The starting design is a nanobody that rests mainly on its CDR3 loop against a thioredoxin from Alphaproteobacteria. All structures and outcomes here come from computation, and none has been measured in an experiment.

Target sequence: MSNLVSISDSDFEVQAIRSDLPVLLDFTASWCAPCKALLPALEDVAAAVAGRGRILKIDVDDNPDLAKRFEVRGVPTLILMKDGEVKERLMGQHSRGKLLAKFEQYIEEAN

Starting nanobody: QVQLQESGGGLVQAGGSLKLSCTASGLTSSIATMGWFRQIARKKREFVASIDTSGGSTNYLDSVKGRFIISRDDAKNTLYLQMNSLKPEDTAVYYCAATEQSFDGYVSLWFDYWGQGTQVTVSS

The two are predicted to dock like this:
């Protein structure tokens, strides 16, 4: 079972906006080859920040209104949120180390 | 002004094949990514396939992977979609799209230029 939790519009407010932890939104699609290539890095980061941050997958075909709301124009698009606010926006593939460093920056601020 | 014109649509029986073409004109700069989208009746337009110029990387909707082959002839500024083993579910208006923007490890869903569409109808 993946450590990456899939969400939809119906649980977005609770899971992302009202989260007391930093949240990385992974806007993705089932047909997206670079998205699949990114999964191992996202799973590593999710494990590394478990209990201190969360990664949430949002399928753009299933959730077009969320994709529009965040102006997602391609996949993967990664959006880091804290306290209901967008903090980082990354388009395309990024290394595990970069993603973890971005997360750690905002985990330390919460403390 | 960049214009995209699709051709090659039509009526075909299930299991059959069609090859769509899309010719770009009015180019003032290099097109980085081209793709095909389709509009199935009563549904939102959906991504079908895309191809980059920088490495020829391709992406396919899961339901068409292995049946559809996207390709590009840069000398003719023409995009192709070879559609094999067609199913009634593939019935749609197919649109060609193009954008000048690309990023590493990224599939664009927002395109600057769109064609007018060509109808593909697959009878059972």
């Amino acid at each position: 079972m993946s450590n990456l939790v899939s969400i939809s519009d119906s649980d977005f407010e609770v899971q992302a906006i009202r989260s007391d932890l930093p949240v990385l939104l992974d806007f993705t699609a089932s047909w997206c080859a670079p998205c699949k290539a990114l999964l191992p890095a996202l799973e590593d980061v999710a494990a590394a920040v478990a209990g201190r941050g969360r990664i949430l997958k949002i399928d753009v075909d299933d959730n077009p209104d969320l994709a529009k709301r965040f102006e997602v124009r391609g996949v993967p698009t990664l959006i880091l949120m804290k306290d209901g606010e967008v903090k980082e926006r990354l388009m395309g593939q990024h290394s595990r180390g970069k993603l973890l460093a971005k997360f750690e920056q905002y985990i330390e601020e919460a403390n | 002004q960049v214009q995209l014109q699709e051709s090659g649509g039509g009526l075909v029986q299930a299991g059959g094949s069609l090859k769509l073409s899309c010719t770009a004109s009015g180019l003032t700069s290099s097109i980085a990514t081209m793709g095909w989208f389709r509009q199935i009746a009563r549904k939102k337009r959906e991504f079908v396939a895309s191809i980059d110029t920088s490495g020829g990387s391709t992406n396919y909707l899961d339901s068409v992977k292995g049946r559809f082959i996207i390709s590009r002839d840069d000398a003719k500024n023409t995009l192709y979609l070879q559609m094999n083993s067609l199913k009634p579910e593939d019935t749609a208006v197919y649109y060609c799209a193009a954008t000048e923007q690309s990023f590493d490890g990224y599939v664009s869903l927002w395109f600057d230029y769109w064609g007018q569409g060509t109808q593909v109808t697959v009878s059972s």

Residues are numbered sequentially along each chain, without an antibody numbering scheme. The binder's CDR3 lies along target loops, making backbone hydrogen bonds to Arg73, Val75 and Gln93 while its side chains cover Trp31, Pro34, Gly74 and Met91. Outside CDR3, the binder's Phe47 leans on target Trp31, and its Asn59 and Asp62 hydrogen-bond to target Ala33 and Ser30. Each step mutates the best binder so far, called the parent sequence, and is compared with it.

Does predicted binding rise after G105S+S108N+L109E? The binder's Gly105 shares a backbone hydrogen bond with target Gln93, Ser108 grazes target Arg73 and Gly74, and Leu109 covers target Trp31 and Gly74 while bonding to the Arg73 backbone. No, it falls sharply, and no reliable pose emerges. Putting a charge against the greasy face of Trp31 is a plausible cause, though any of the mutations could contribute.

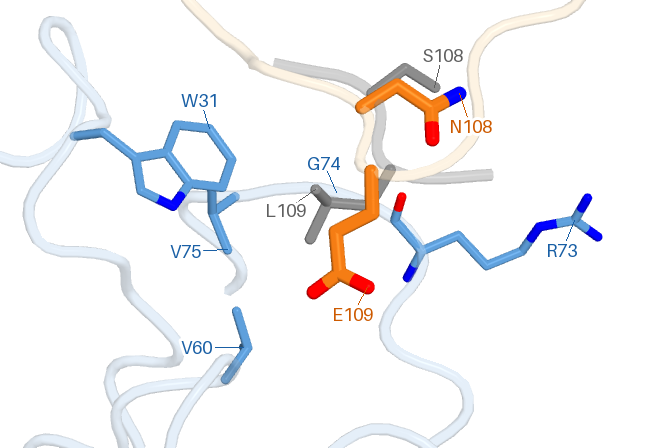
L109E and S108N near target Trp31, Val60 and Arg73, with old side chains in gray, new ones in orange and target residues in blue. The close-ups each come from a single predicted structure, whose polar contacts are dashed; the description keeps to bonds found in a majority of the models.

What is the expected effect of F103S+Y106N+V107L? Phe103 rests on target Met91. Tyr106 spans target Gly74, Val75, Met91 and Gly92 and hydrogen-bonds to the Gly74 backbone, while Val107 contacts target Trp31 and Pro34 and pairs with the Val75 backbone. Binding is expected to diminish, and the binder's placement becomes uncertain. Small polar side chains probably cannot replace the nonpolar surface of the aromatic rings.

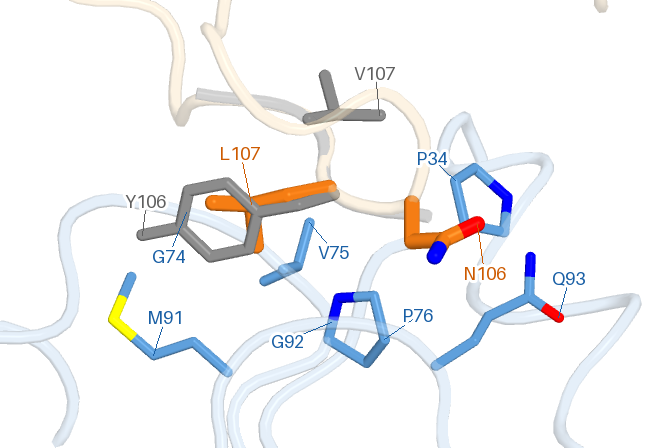
Y106N and V107L beside target Pro34, Val75 and Met91.

How does G105L+Y106D+V107H affect modelled affinity? These binder residues run from the backbone bond with target Gln93, across Met91, to Trp31 and Pro34. Affinity decreases greatly in the model, with no dependable pose. Aspartate and histidine bring polar groups to a largely nonpolar surface, where shedding water is likely to be costly.

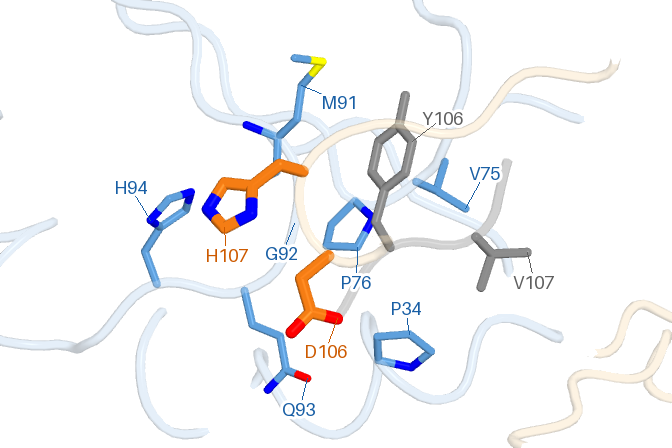
Y106D and V107H laid onto the earlier design's pose, near target Pro34, Val75 and Met91.

Is binding predicted to rise with G105A+Y106H+S108L? Again Gly105 gives the bond to target Gln93, Tyr106 covers the patch around target Met91, and Ser108 only brushes the target. No, it drops steeply, leaving the pose unresolved. Histidine keeps a ring at 106, but a smaller, more polar one that may fill the patch poorly. The other mutations could share the blame.

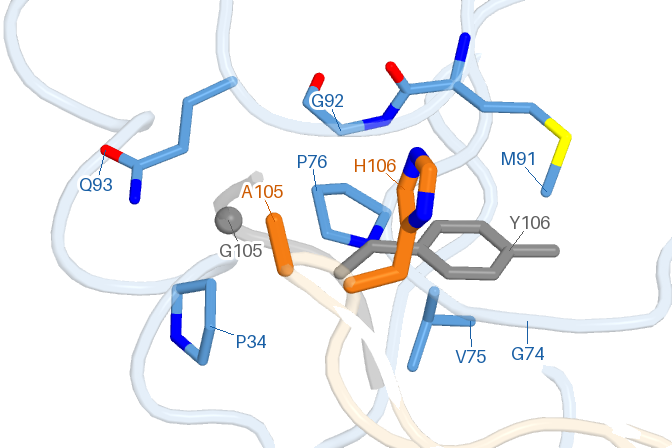
Y106H and G105A with target Pro34, Met91 and Gln93.

What should we expect from L109I alone, given that leucine sits against target Trp31 and Gly74? It is expected to have essentially no effect on binding, so the parent sequence stays. Isoleucine keeps those contacts and the backbone bond, and adds packing on target Val60 and Arg73. Meanwhile the binder's Asp62 loses its hydrogen bond to target Ser30, which may offset the gain.

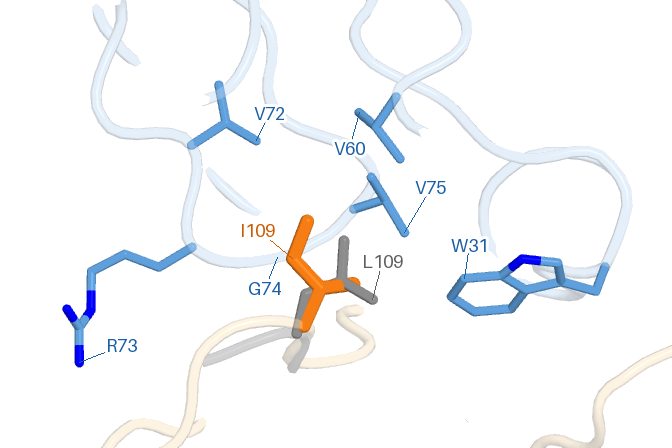
L109I among target Trp31, Val60, Arg73 and Gly74.

What happens to computed affinity with F103L+S108G+L109V? Phe103 lies on target Met91, Ser108 skims target Arg73 and Gly74, and Leu109 meets target Trp31. It decreases heavily, and the binder finds no convincing position. Valine may be too short at 109, and glycine may loosen the loop, but the two effects cannot be separated from each other or from F103L.

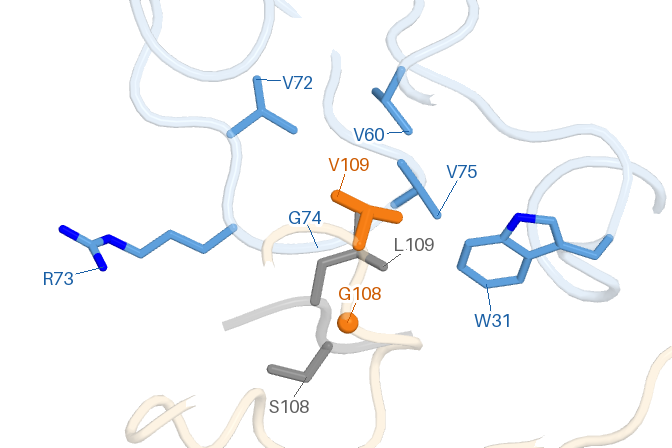
L109V and S108G near target Trp31, Val60 and Arg73.

Does modelled binding rise after N59S+S108G+L109F? Asn59, in CDR2, hydrogen-bonds to the backbone of target Ala33, while Ser108 and Leu109 face target Gly74. No, it falls a long way, again without a trustworthy pose. Phenylalanine may be too bulky for the space beside target Trp31. This step also shares S108G with the previous one, so the glycine remains a suspect.

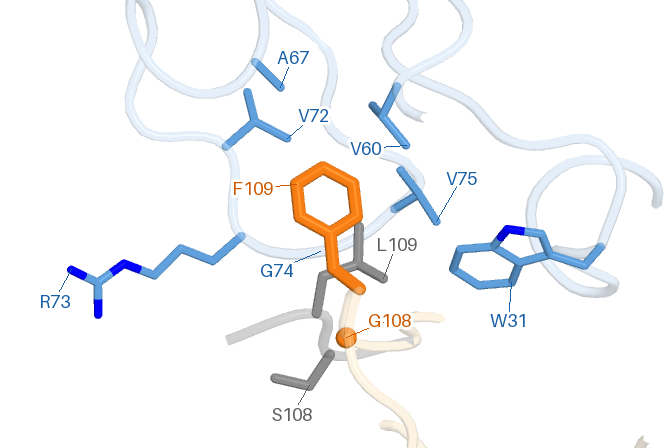
L109F and S108G near target Trp31, Val60 and Gly74.

What is F103I+D104E+S108F expected to do? Phe103 contacts target Met91, Asp104 grazes target Gly92 and Gln93, and Ser108 has only its light touch on target Arg73 and Gly74. It is expected to enhance binding, and this becomes the parent sequence. Ile103 still meets Met91, and Phe108 stays peripheral. The backbone bond to Gln93 passes from the binder's Gly105 to Glu104, and Tyr106 now also reaches target Pro76. The loop seems to settle a little differently, though no single mutation can be credited.

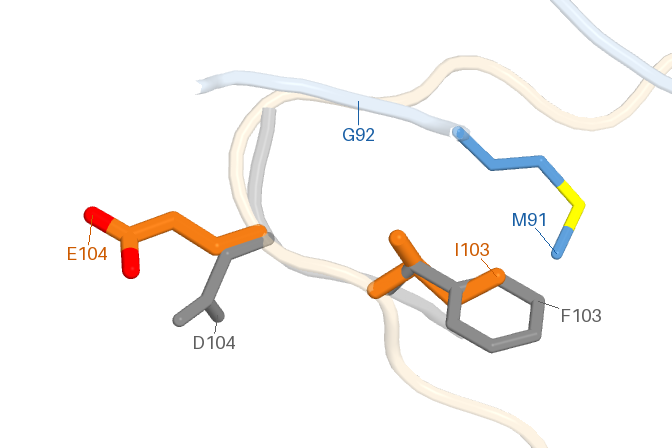
D104E and F103I beside target Met91 and Gly92.

How does predicted affinity respond to E104R+Y106F+L109E? Glu104 holds the backbone bond to target Gln93, Tyr106 stretches from target Gly74 to Gly92, and Leu109 covers target Trp31. It decreases drastically, with no credible pose. L109E has now appeared in two large losses, which suggests that charge is unwelcome there, although the reversed charge at 104 and the missing hydroxyl at 106 are not excluded.

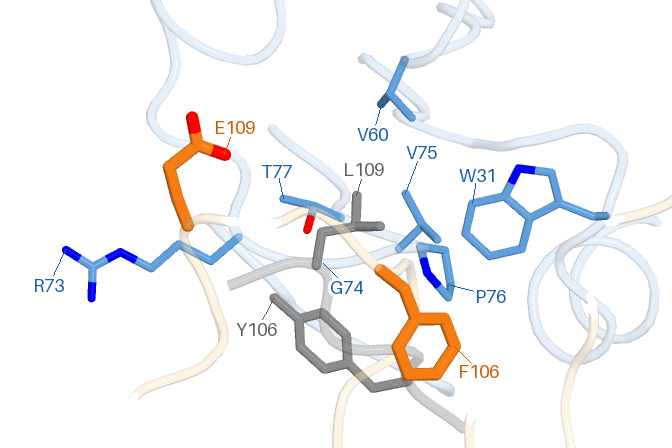
Y106F and L109E laid onto the earlier design's pose, near target Trp31, Gly74 and Pro76.

Does computed binding rise with Y106F+W110D+F111Y? Tyr106 hydrogen-bonds to the backbone of target Gly74, Trp110 lies against target Arg73 and pairs with its backbone, and Phe111 has no lasting contact. Yes, it rises, and all three mutations are carried forward. Phe106 gives up the hydrogen bond but keeps the packing and extends it to Arg73, so the hydroxyl appears dispensable. Asp110 preserves the contacts of the tryptophan and puts a negative charge near the arginine, a plausible benefit. Tyr111 makes no stable contact, while the binder's Gln101 gains a hydrogen bond to Arg73.

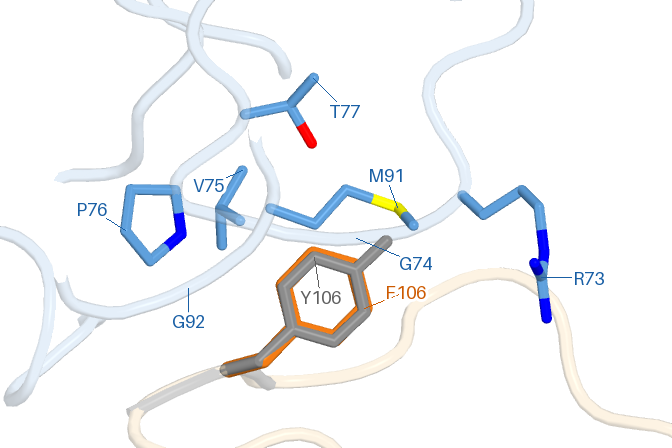
Y106F against target Arg73, Gly74, Val75, Pro76 and Met91.

What effect on binding do you expect from I103F+G105V+L109N? Ile103 touches target Met91, Gly105 sits lightly near target Pro34 and Gln93, and Leu109 now contacts target Val60 as well as Trp31 and Gly74. Binding is expected to diminish greatly, and the pose is no longer well defined. Asparagine probably suits the nonpolar site at 109 poorly, and a branched valine at 105 may strain the loop.

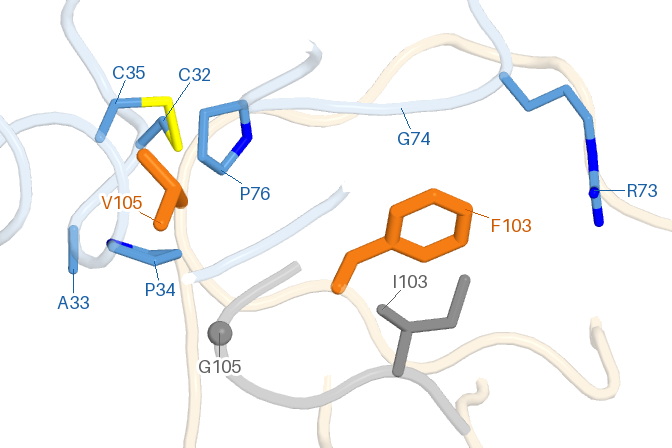
G105V and I103F laid onto the earlier design's pose, with target Ala33, Pro34 and Pro76.

How does N59E+I103P+F108H change modelled affinity? Asn59 bonds to the backbone of target Ala33, Ile103 rests on target Met91, and Phe108 skims target Arg73 and Gly74. Affinity is predicted to decrease sharply. Glu59 keeps the bond and adds packing on Ala33, and His108 remains marginal, but Pro103 nearly leaves Met91 and the binder's Gln101 loses its bond to Arg73. Proline may distort the loop, though these modest contact changes hardly explain so large a loss.

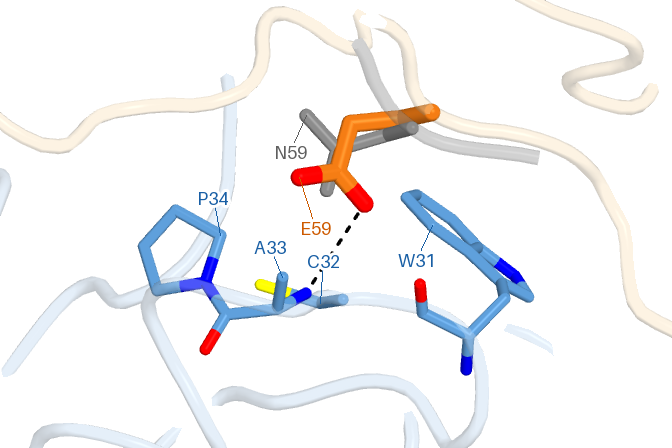
N59E beside target Trp31, Ala33 and Pro34.

Does predicted binding rise when L109I is made in the current parent sequence, where leucine contacts target Trp31, Val60 and Gly74? Yes, it rises, and the mutation is kept. Isoleucine retains those contacts and the backbone bond and adds packing on target Arg73, although the binder's Asp62 slips off Trp31. The same mutation was neutral earlier, so its value seems to depend on the surrounding loop, which has since changed on both sides.

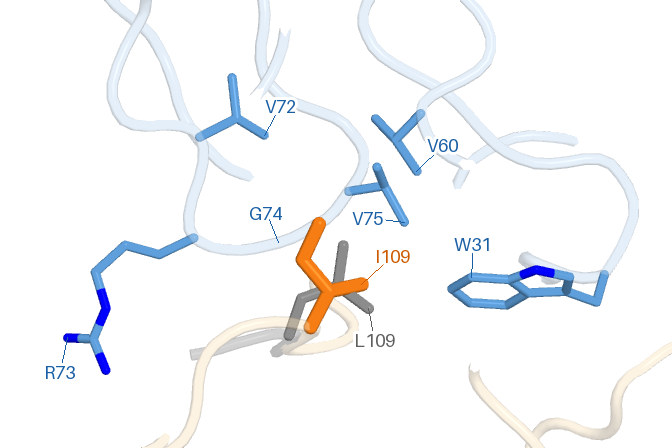
L109I with target Trp31, Val60, Arg73 and Val75.

What is the expected result of Q101E+S102Y+G105N? Gln101 now only grazes target Arg73, Ser102 has no steady partner, and Gly105 lies loosely near target Pro34 and Gln93. No real effect on binding is expected, and the parent sequence stands. Asn105 packs against Gln93, Tyr102 finds no partner, and the binder's Asp62 returns to target Trp31. Glu101 forms a salt bridge with Arg73, but the binder's Asp110 loses the one it has in the parent sequence, so one acid apparently just replaces another.

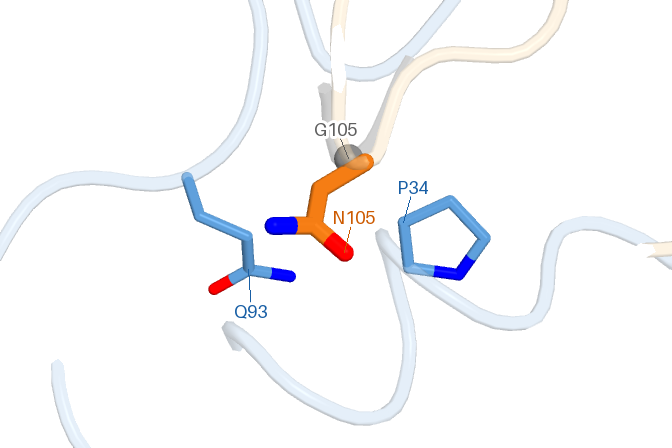
G105N near target Pro34 and Gln93.

What does F106I+V107F+D110W do to computed affinity? Phe106 covers target Arg73 through Pro76, along with Met91 and Gly92. Val107 fits against target Trp31 and Pro34, and Asp110 grips target Arg73 through backbone bonds and a salt bridge. Affinity decreases severely in the model, and no firm pose remains. Moving the ring from 106 to 107 probably underfills a broad site and crowds a narrow one, while tryptophan cannot supply the salt bridge.

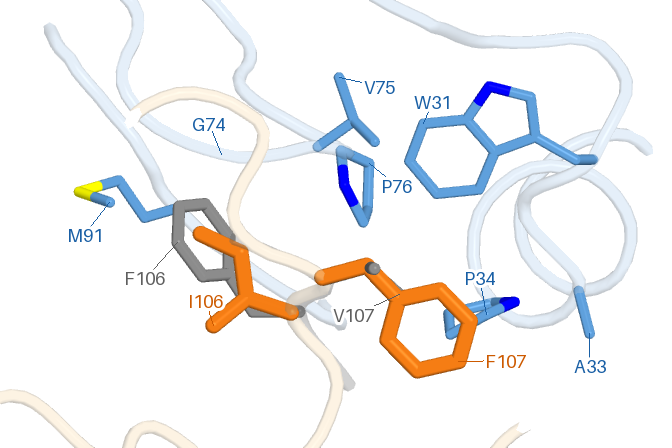
F106I and V107F among target Trp31, Pro34, Val75 and Met91.

Is modelled binding higher after T53V+S102Y+G105D? Neither Thr53 in CDR2 nor Ser102 holds the target, and Gly105 touches it only lightly around Pro34 and Gln93. No, it stays flat, and nothing is carried forward. Val53 and Tyr102 make no lasting contact, while Asp105 packs on target Gln93 as asparagine did. Glycine is thus not essential here, perhaps because asparagine and aspartate also tolerate unusual backbone angles.

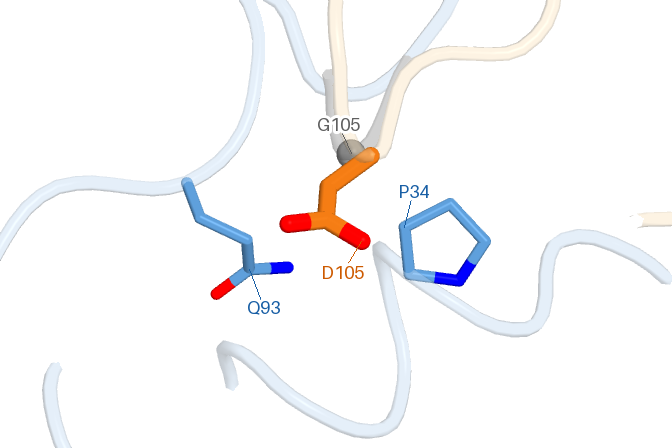
G105D near target Pro34 and Gln93.

What would you expect of T28V, at a CDR1 position with no steady target contact? It is expected to diminish binding. Val28 does not engage the target either, and elsewhere the binder's Leu61 gains packing on target Trp31 and its Asp62 a salt bridge to target Lys36. These added contacts do not explain the decline.

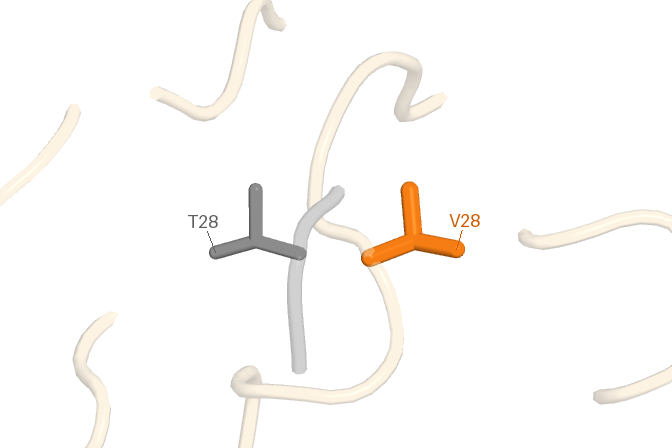
T28V with the old binder laid onto the new pose and no target residue close enough to draw.

How is predicted affinity affected by V107D+D110S+Y111W? Val107 packs on target Trp31 and Pro34 and pairs with the Val75 backbone, Asp110 forms its salt bridge with target Arg73, and Tyr111 just brushes that arginine. It decreases by a wide margin, with no reliable placement. The likely trouble is an acid pressed against nonpolar rings at 107, together with the removal of a well-placed acid at 110.

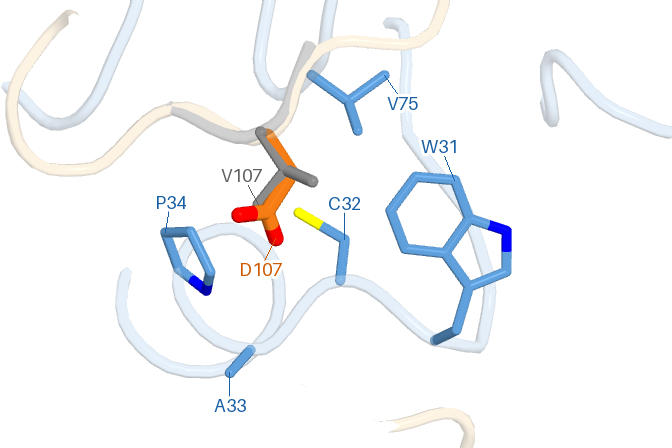
V107D beside target Trp31, Pro34 and Val75.

Does computed binding rise after E104Y+D110Y+D112Q? Glu104 now only skims target Gly92 and Gln93, while Asp110 and Asp112 both form salt bridges with target Arg73. No, it falls. Tyr104 packs on Gln93 and bonds to its backbone, and Tyr110 packs on target Val72 and Arg73 while keeping the backbone pairing. However, Gln112 lets go, and both salt bridges disappear. The binder's Lys44 also leaves target Pro64, and its Ile109 leaves target Val60. The new aromatic packing apparently cannot repay these losses.

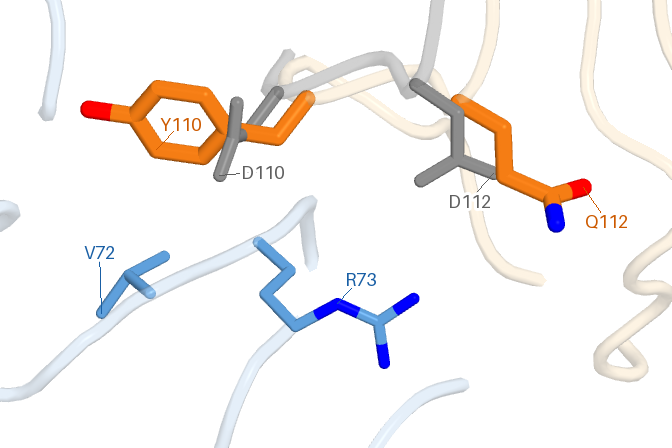
D110Y and D112Q beside target Val72 and Arg73.

The best design overall carries F103I+D104E+Y106F+S108F+L109I+W110D+F111Y. It is predicted to bind far better than the starting nanobody, with moderate confidence in the modelled interface.

Final nanobody: QVQLQESGGGLVQAGGSLKLSCTASGLTSSIATMGWFRQIARKKREFVASIDTSGGSTNYLDSVKGRFIISRDDAKNTLYLQMNSLKPEDTAVYYCAATEQSIEGFVFIDYDYWGQGTQVTVSS

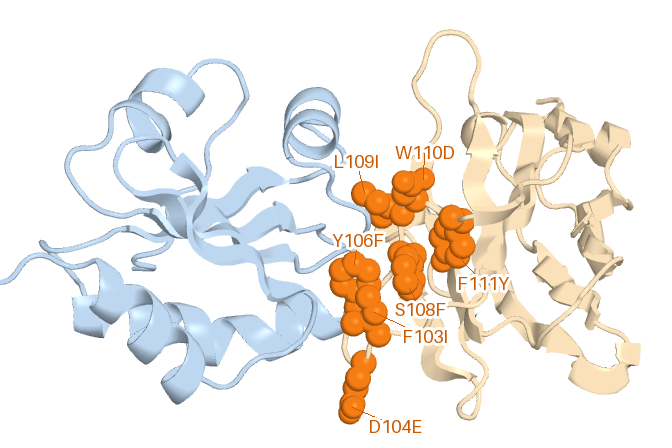
The whole final complex, with the target in pale blue, the binder in pale orange and side chains that differ from the start as orange spheres.

For this target, the predictions favor a CDR3 that pairs its backbone with target Arg73 and Val75 and covers the neighboring surface with well-fitted nonpolar side chains. Binder position 106 suits a phenylalanine or tyrosine ring over target Gly74, Pro76 and Met91. Position 107 suits a compact valine against target Trp31 and Pro34. At 109, isoleucine does as well as leucine or better beside target Trp31 and Val60, and isoleucine at 103 serves to cover target Met91. Aspartates at 110 and 112 complement target Arg73, while the binder's Phe47, Asn59 and Asp62 support the interface around target Ser30, Trp31 and Ala33.

The predictions argue against charged or strongly polar side chains at 106, 107 and 109, larger ones at 107, a change of size at 109, proline at 103, and removing the acids that face target Arg73. Most of these warnings come from combined mutations, so they are less certain for any single position. Extra contacts at the edge, whether from position 105 or from another acid competing for the arginine, bring no predicted gain.